A nanobody against a bacterial MarR-family regulator

The nanobody covered a helical surface on its target, a bacterial MarR-family transcriptional regulator. Most of the site lay near the C-terminus, where aliphatic side chains sit among glutamates, with a smaller patch contributed by residues earlier in the chain.

Target sequence: MDASLLSELVVQIFRVNGTLTAWGDRFAAESGLTTARWQVLGAISMSKEPSTSPQIAERMGITRQGVQKQLNLLRDEGLVMSVENPAHKRSPRYSLTEHGEQKLAEIRKRWRQQVEQWSGSYQHESVIAALETLEVLSQHLKE

Starting nanobody: DVQLVESGGGLVQPGGSLRLSCAASESISGFILLAWYRQGPGEQRELVAVIFMLNTKYYADSVKGRFTISRDNAKNMVYLLMSNLRPEDTAVYYCNRNRQAPWGQGTQVTVSS

Co-folded model of the target and the binder:
């Protein structure tokens, strides 16, 4: 495999992340959210149990500092609540409030419609191959 | 390195059922995907089913409606429930994160009357 092609992939990942974030901010604004807030709400919802800030950060591939900033803002807005952590009193856990669940459900409905509209432009096998490639890259970055 | 160990294979009659297990040596909650592959005698290894981080699932056409992939992040396990098995499902079944990772020993499934 040509090493230049792998470099091209990495560059395009950064470029697409930037454009997706900007697009996401516009998309999420209709629901009173930003891409960052949407990502945190989504990461919390990935578990049935309340989650610590490091767990949330790991799920979405964002920094712990960035996650904590968003959690504080979301809690102040009543979208997220802190829950006692019996195992570690200094590591609070977080879950969605009812209002937070409603916000996430609203934007998720809009997102499902958007992805459905885009999906006709993609080949099934190509999307799976891309996800496999991202998994290999993820393994390298962990090491 | 993550180690993935397959189990649950065996000999069954056509129409029977088996549940395959894939045990991981560390947390699977952060894996982008986990998949089952199979390789029949003299055949190339082929994708059977995939489960992704957000629980989206995909199946090869030959197994749709008969096989179900699932996972238990708390136990670090991925499962393949195979129903209505046919002789053509006879193969060694492997789980893996991608085709480039080392393959385990697999688990043999034999469907024969």
């Amino acid at each position: 495999m040509d090493a230049s092609l792998l470099s091209e992939l990495v560059v395009q990942i950064f470029r697409v992340n930037g454009t997706l974030t900007a697009w996401g901010d516009r998309f999420a604004a209709e629901s009173g959210l930003t891409t960052a807030r949407w990502q945190v709400l989504g990461a919390i919802s990935m578990s049935k149990e309340p989650s610590t800030s490091p767990q949330i950060a790991e799920r979405m591939g964002i920094t712990r500092q960035g996650v904590q900033k968003q959690l504080n803002l979301l809690r102040d807005e009543g979208l997220v609540m802190s829950v006692e952590n019996p195992a570690h009193k200094r590591s609070p856990r977080y879950s969605l409030t009812e209002h937070g669940e409603q916000k996430l459900a609203e934007i998720r409905k809009r997102w499902r419609q958007q992805v459905e509209q885009w999906s006709g432009s993609y080949q099934h096998e190509s999307v799976i191959a891309a996800l496999e490639t991202l998994e290999v890259l993820s393994q390298h970055l962990k090491e | 390195d993550v180690q993935l160990v397959e189990s649950g294979g065996g000999l069954v009659q056509p129409g029977g059922s088996l549940r395959l297990s894939c045990a991981a040596s560390e947390s699977i909650s952060g894996f982008i995907l986990l998949a089952w592959y199979r390789q029949g005698p003299g055949e190339q290894r082929e994708l059977v089913a995939v489960i992704f981080m957000l629980n989206t699932k995909y199946y090869a056409d030959s197994v749709k409606g008969r096989f179900t992939i699932s996972r238990d992040n708390a136990k670090n396990m991925v499962y393949l429930l195979m129903s209505n098995l046919r002789p053509e499902d006879t193969a060694v079944y492997y789980c893996n994160r991608n085709r480039q990772a080392p393959w385990g020993q697999g688990t043999q499934v034999t469907v024969s009357s």

All structures and binding effects here were computed, not measured, and could be mistaken. Numbering runs sequentially along each chain and follows no antibody scheme.

At the start, I32 and L33 of the binder's CDR1 loop lay across target L131, E132, L134 and E135. In CDR2, F52 met target L131, M53 and L54 met target M46, and Y58 covered target H124 and I128. In CDR3, R97 paired with target E135, while N98 and Q100 rested on target V136.

Round 1 made S29D in CDR1 and A101P in CDR3. All told, this variant was predicted to bind more strongly. The serine had no lasting partner, whereas the aspartate lay against target R59 and formed a salt bridge. Position 101 made no steady contact either way, and binder L33 traded target L131 for E135. The new charge pair seemed the likeliest explanation, though the proline may have contributed. Both swaps were kept.

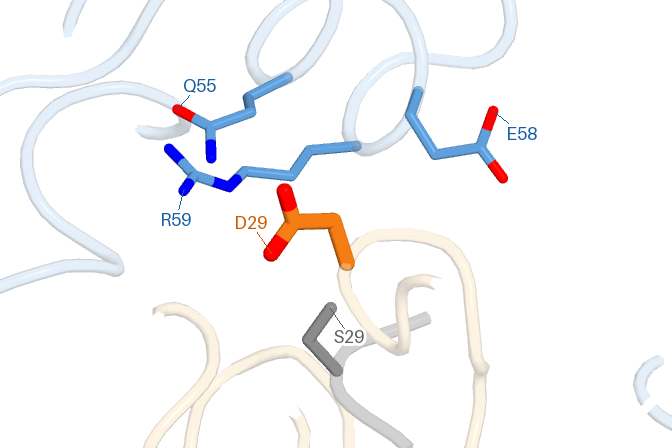
S29D near target Q55, E58 and R59, with the old side chain gray, the new one orange and target residues blue. Throughout, dashed lines are the polar contacts of just the one model drawn; some don't hold up in repeat predictions, and the text doesn't count them.

Round 2 brought I32W in CDR1 and R99Y in CDR3. The predicted effect was a far looser hold than that of the best design so far. The isoleucine had nestled against target L131, L134 and E135, and the arginine had formed a salt bridge with target E132. The variant could not be placed reliably, so excess bulk and lost charge remained only guesses at the cause.

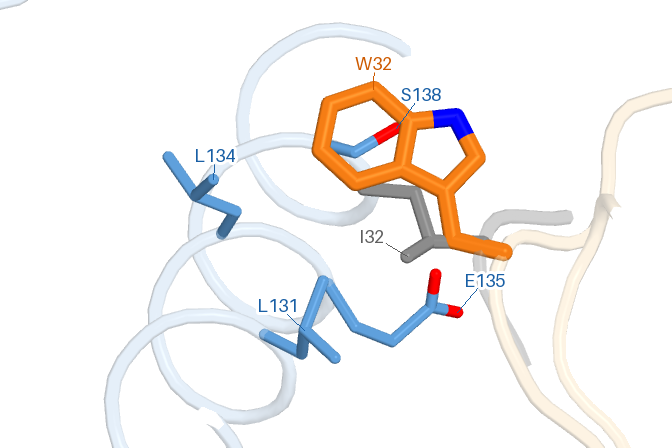
I32W beside target L131, L134, E135 and S138.

Round 3 tried G30E in CDR1 and R97S in CDR3. Binding was expected to be far weaker than for the best design so far. Serine only grazed target E135, giving up the arginine's salt bridge and its packing on target Q139. The new glutamate paired with target K142 but also pressed against target E58, which glycine had merely brushed. Lost attraction and added repulsion could both have counted.

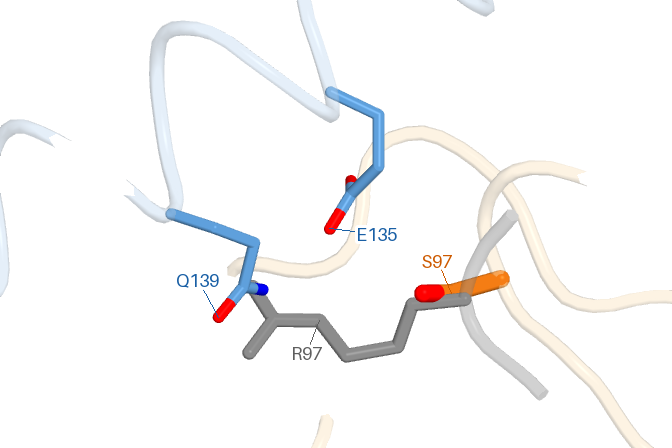
R97S with target E135 and Q139.

In round 4, with Y58N in CDR2 and N98T in CDR3, the computed affinity rose. Asparagine retained only a light touch on target H124, where tyrosine had covered both H124 and I128, but binder F52 now reached target I128. Threonine maintained the contact with target V136. Removing one ring may have let another settle against the helix, although neither swap was tested alone. Both were carried forward.

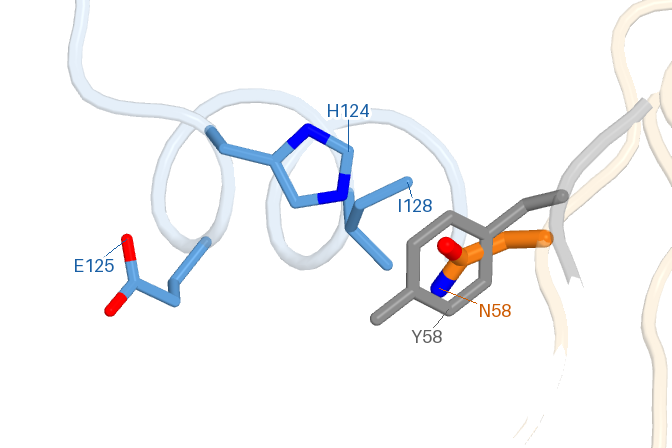
Y58N near target H124, E125 and I128.

Round 5 paired D29F in CDR1 with N55G in CDR2. Overall, the variant was predicted to bind about as well as the best design so far. Phenylalanine lost the salt bridge but lay against target R59 and M46, so added nonpolar contact may have compensated. Position 55 had no steady partner before or after. Neither swap was adopted.

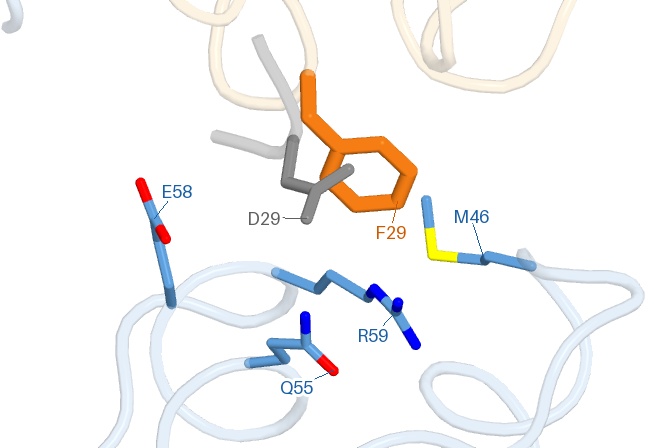
D29F among target M46, Q55, E58 and R59.

Round 6 made two CDR1 swaps, S27K and I32T, and the modelled hold loosened. Position 27 merely exchanged a glancing contact with target E58 for one with Q55. Threonine kept the backbone hydrogen bond to target E135 and added another hydrogen bond to it, but no longer reached target L134. This suggested that polar bonding was a poor substitute for isoleucine's nonpolar fit.

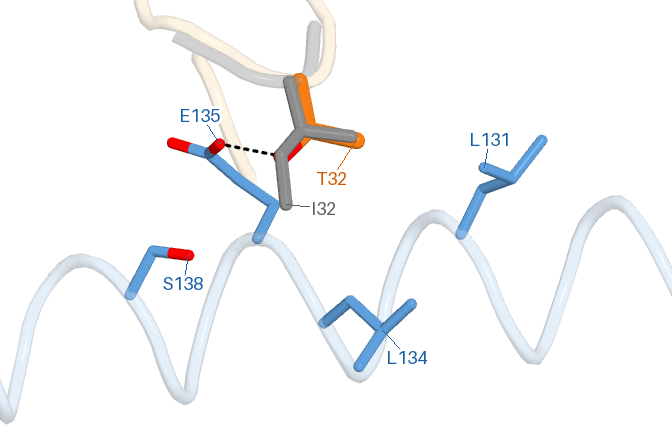
I32T against target L131, L134, E135 and S138.

Round 7 combined L33R in CDR1 with N58A in CDR2, for which expected binding was weaker. Like leucine, arginine lay on target E132 and E135. It gained a backbone hydrogen bond to the latter, but no salt bridge. Alanine lost the faint contact with target H124. Elsewhere, binder T98 reached target E135 and binder R99 gained a backbone hydrogen bond to target E132, so the contacts did not readily explain the decline.

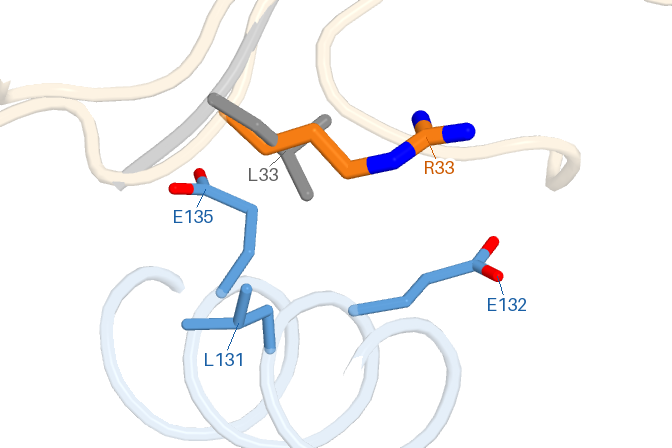
L33R beside target L131, E132 and E135.

In round 8, with I32Y in CDR1 and R99N in CDR3, predicted affinity fell sharply. Tyrosine held on to target L134 and E135 but met S138 in place of L131, while asparagine abandoned the salt bridge to target E132. As in round 2, a large ring at 32 came with the loss of binder R99, so their costs could not be separated.

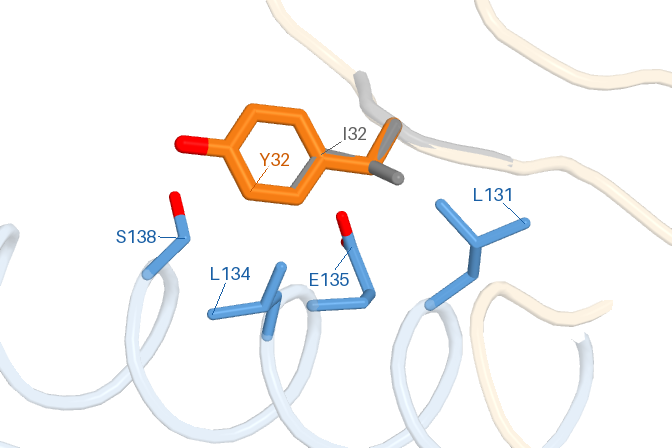
I32Y with target L131, L134, E135 and S138.

Round 9 introduced F52H in CDR2 and R97Y in CDR3. Taken together, they were predicted to weaken binding greatly. The more polar histidine only skimmed target I128 and L131, where phenylalanine had been well seated. Tyrosine still lay along target E135 and Q139 but could not form the salt bridge. A new backbone hydrogen bond between binder L33 and target E135 apparently did not make up the difference.

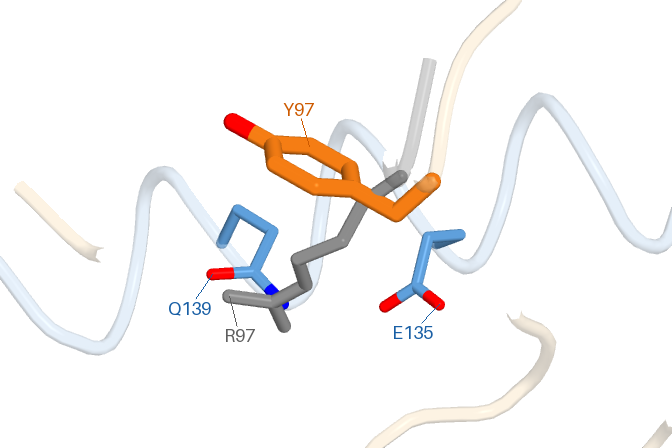
R97Y near target E135 and Q139.

Round 10 changed the same positions through F52N and R97K. The computed hold was far looser. No trustworthy arrangement of the complex emerged, leaving it unknown whether lysine could pair with target E135 as arginine had. Keeping the positive charge was not enough, at least with a small polar residue replacing the ring that had covered target I128 and L131.

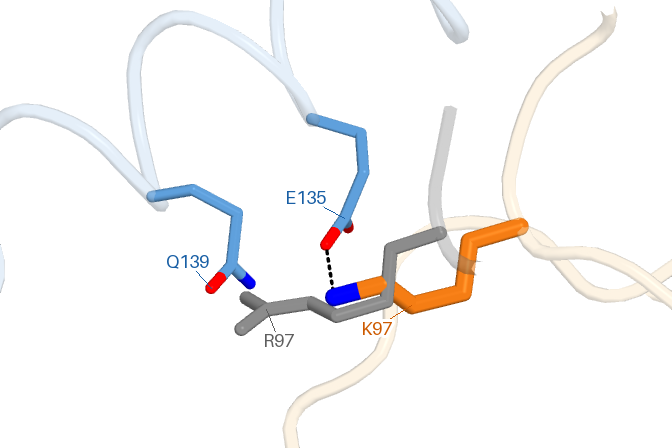
R97K beside target E135 and Q139.

For round 11, with F52M and R97Y, binding was expected to be much weaker than for the best design so far. Methionine kept target L131 but missed I128. Tyrosine spread over target E135, V136 and Q139 without a salt bridge. Binder F31 gained packing on target E135 and Q139, and binder L33 moved from target E135 to L131. The extra packing seemed unable to replace the ring and the charge pair.

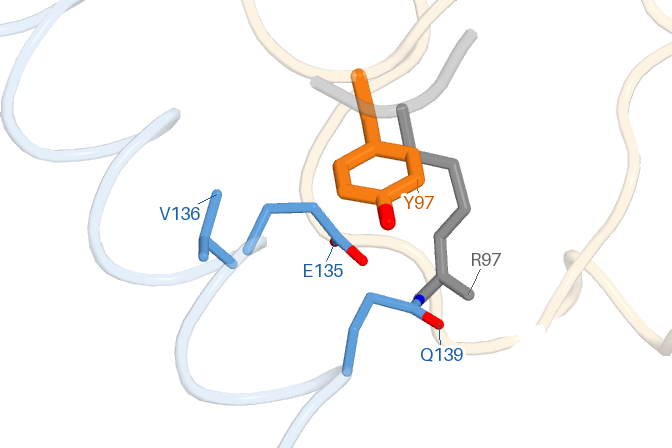
R97Y against target E135, V136 and Q139.

In round 12, with D29W in CDR1 and F52N in CDR2, modelled affinity dropped steeply. Tryptophan gave up the salt bridge and lay on target M46 and R59, much as phenylalanine had in round 5. That pointed suspicion at the asparagine, which lost target I128 and L131 altogether. Other contacts shifted too: binder Y37 hydrogen-bonded to target E132, binder N58 settled on target H124, and binder L33 exchanged target E135 for L131.

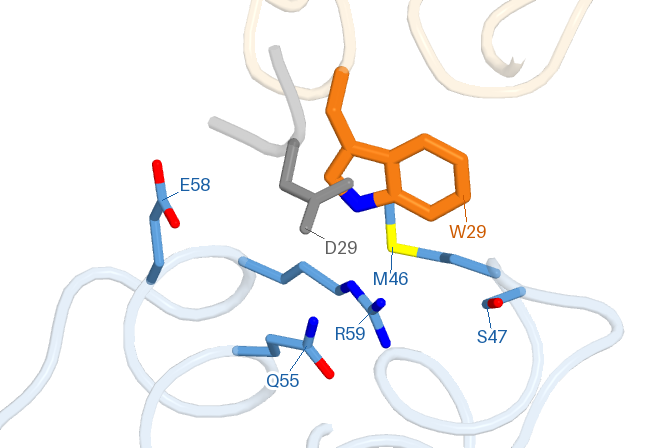
D29W among target M46, S47, Q55, E58 and R59.

Round 13 made G30M in CDR1 and R97M in CDR3. On balance, the variant was predicted to bind more weakly. Methionine at 97 preserved packing on target E135 and Q139 but lacked the charge. Methionine at 30 reached target R59, while binder D29 lost its grip on that residue. The loss of either salt bridge could have mattered.

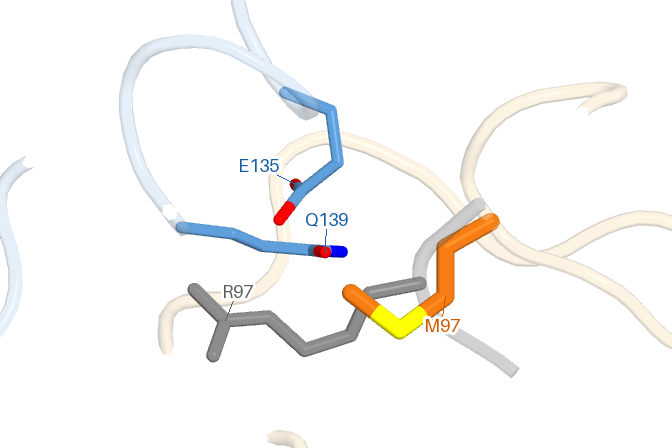
R97M with target E135 and Q139.

Round 14 brought D29L in CDR1 and R97E in CDR3, and the predicted hold became much looser. Leucine replaced its predecessor's salt bridge with packing across target M46, S47 and R59. Glutamate still rested on target E135 and Q139, but set a negative charge beside E135. Turning attraction into repulsion was the more plausible cause.

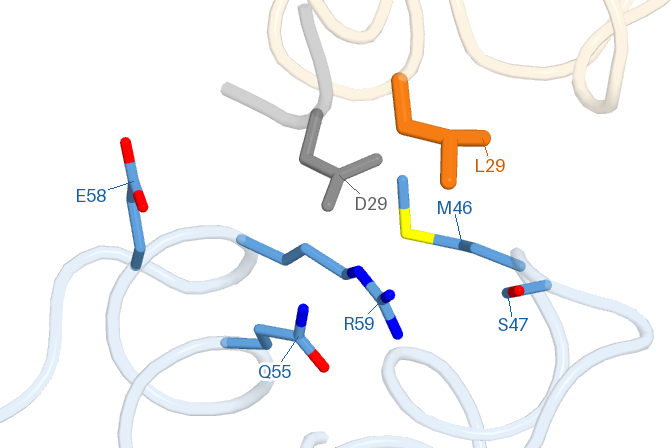
D29L near target M46, S47, Q55, E58 and R59.

Round 15 tried F31I in CDR1 and M53E in CDR2. Expected binding was far below that of the best design so far. Position 31 only brushed target E135 with either side chain. Glutamate at 53 largely withdrew from target M46, plausibly because a carboxylate is a poor partner for methionine. Binder D29 also lost its packing on target R59, as did binder L33 on target E135.

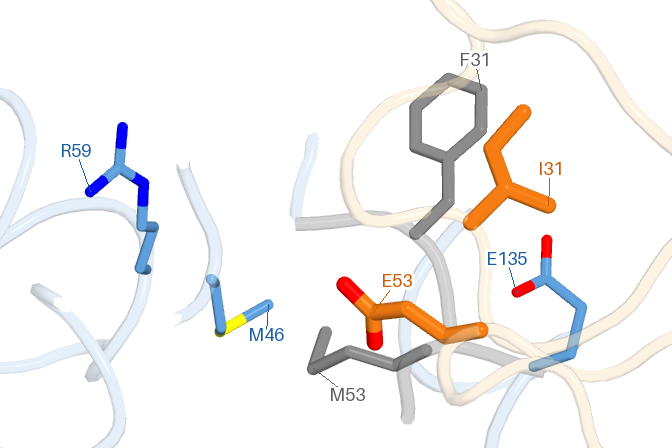
M53E and F31I with target M46, R59 and E135.

In round 16, with G30M and L33I in CDR1, computed affinity fell. Methionine lay on target E58 and R59, and binder D29 again lost its salt bridge, suggesting competition for the same space. Isoleucine kept target E132 but took L131 in place of E135, while binder F52 slipped off target I128.

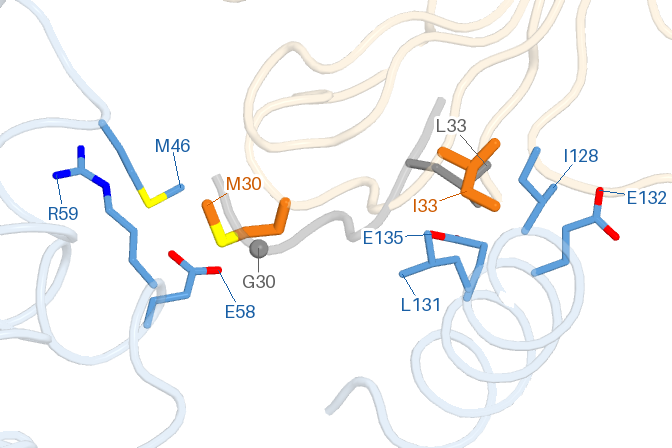
L33I and G30M among target M46, E58, R59, I128, L131, E132 and E135.

The best design overall came from round 4 and carried S29D, Y58N, N98T and A101P. It was predicted to bind far better than the starting nanobody, with a confidently modelled interface.

Final sequence: DVQLVESGGGLVQPGGSLRLSCAASESIDGFILLAWYRQGPGEQRELVAVIFMLNTKNYADSVKGRFTISRDNAKNMVYLLMSNLRPEDTAVYYCNRTRQPPWGQGTQVTVSS

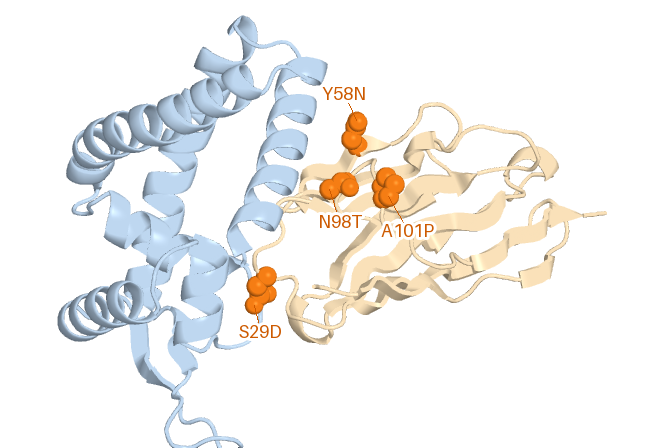
The whole final complex, with the target pale blue, the binder pale orange and side chains that differ from the start as orange spheres.

Because the swaps came in pairs, each position's role remained an inference. The predictions favored a nonpolar core on the binder: isoleucine at 32 against target L131 and L134, phenylalanine at 52 over target I128 and L131, leucine at 33 alongside, and methionine at 53 on target M46. Around it they favored arginines at 97 and 99, paired with target E135 and E132. Binder position 29 accepted either aspartate or phenylalanine against target R59, and asparagine at binder position 58 did well together with threonine at 98 on target V136. They disfavored designs that removed either arginine, enlarged glycine 30, put a large ring or a polar residue at 32, or placed polar side chains at 52 or 53.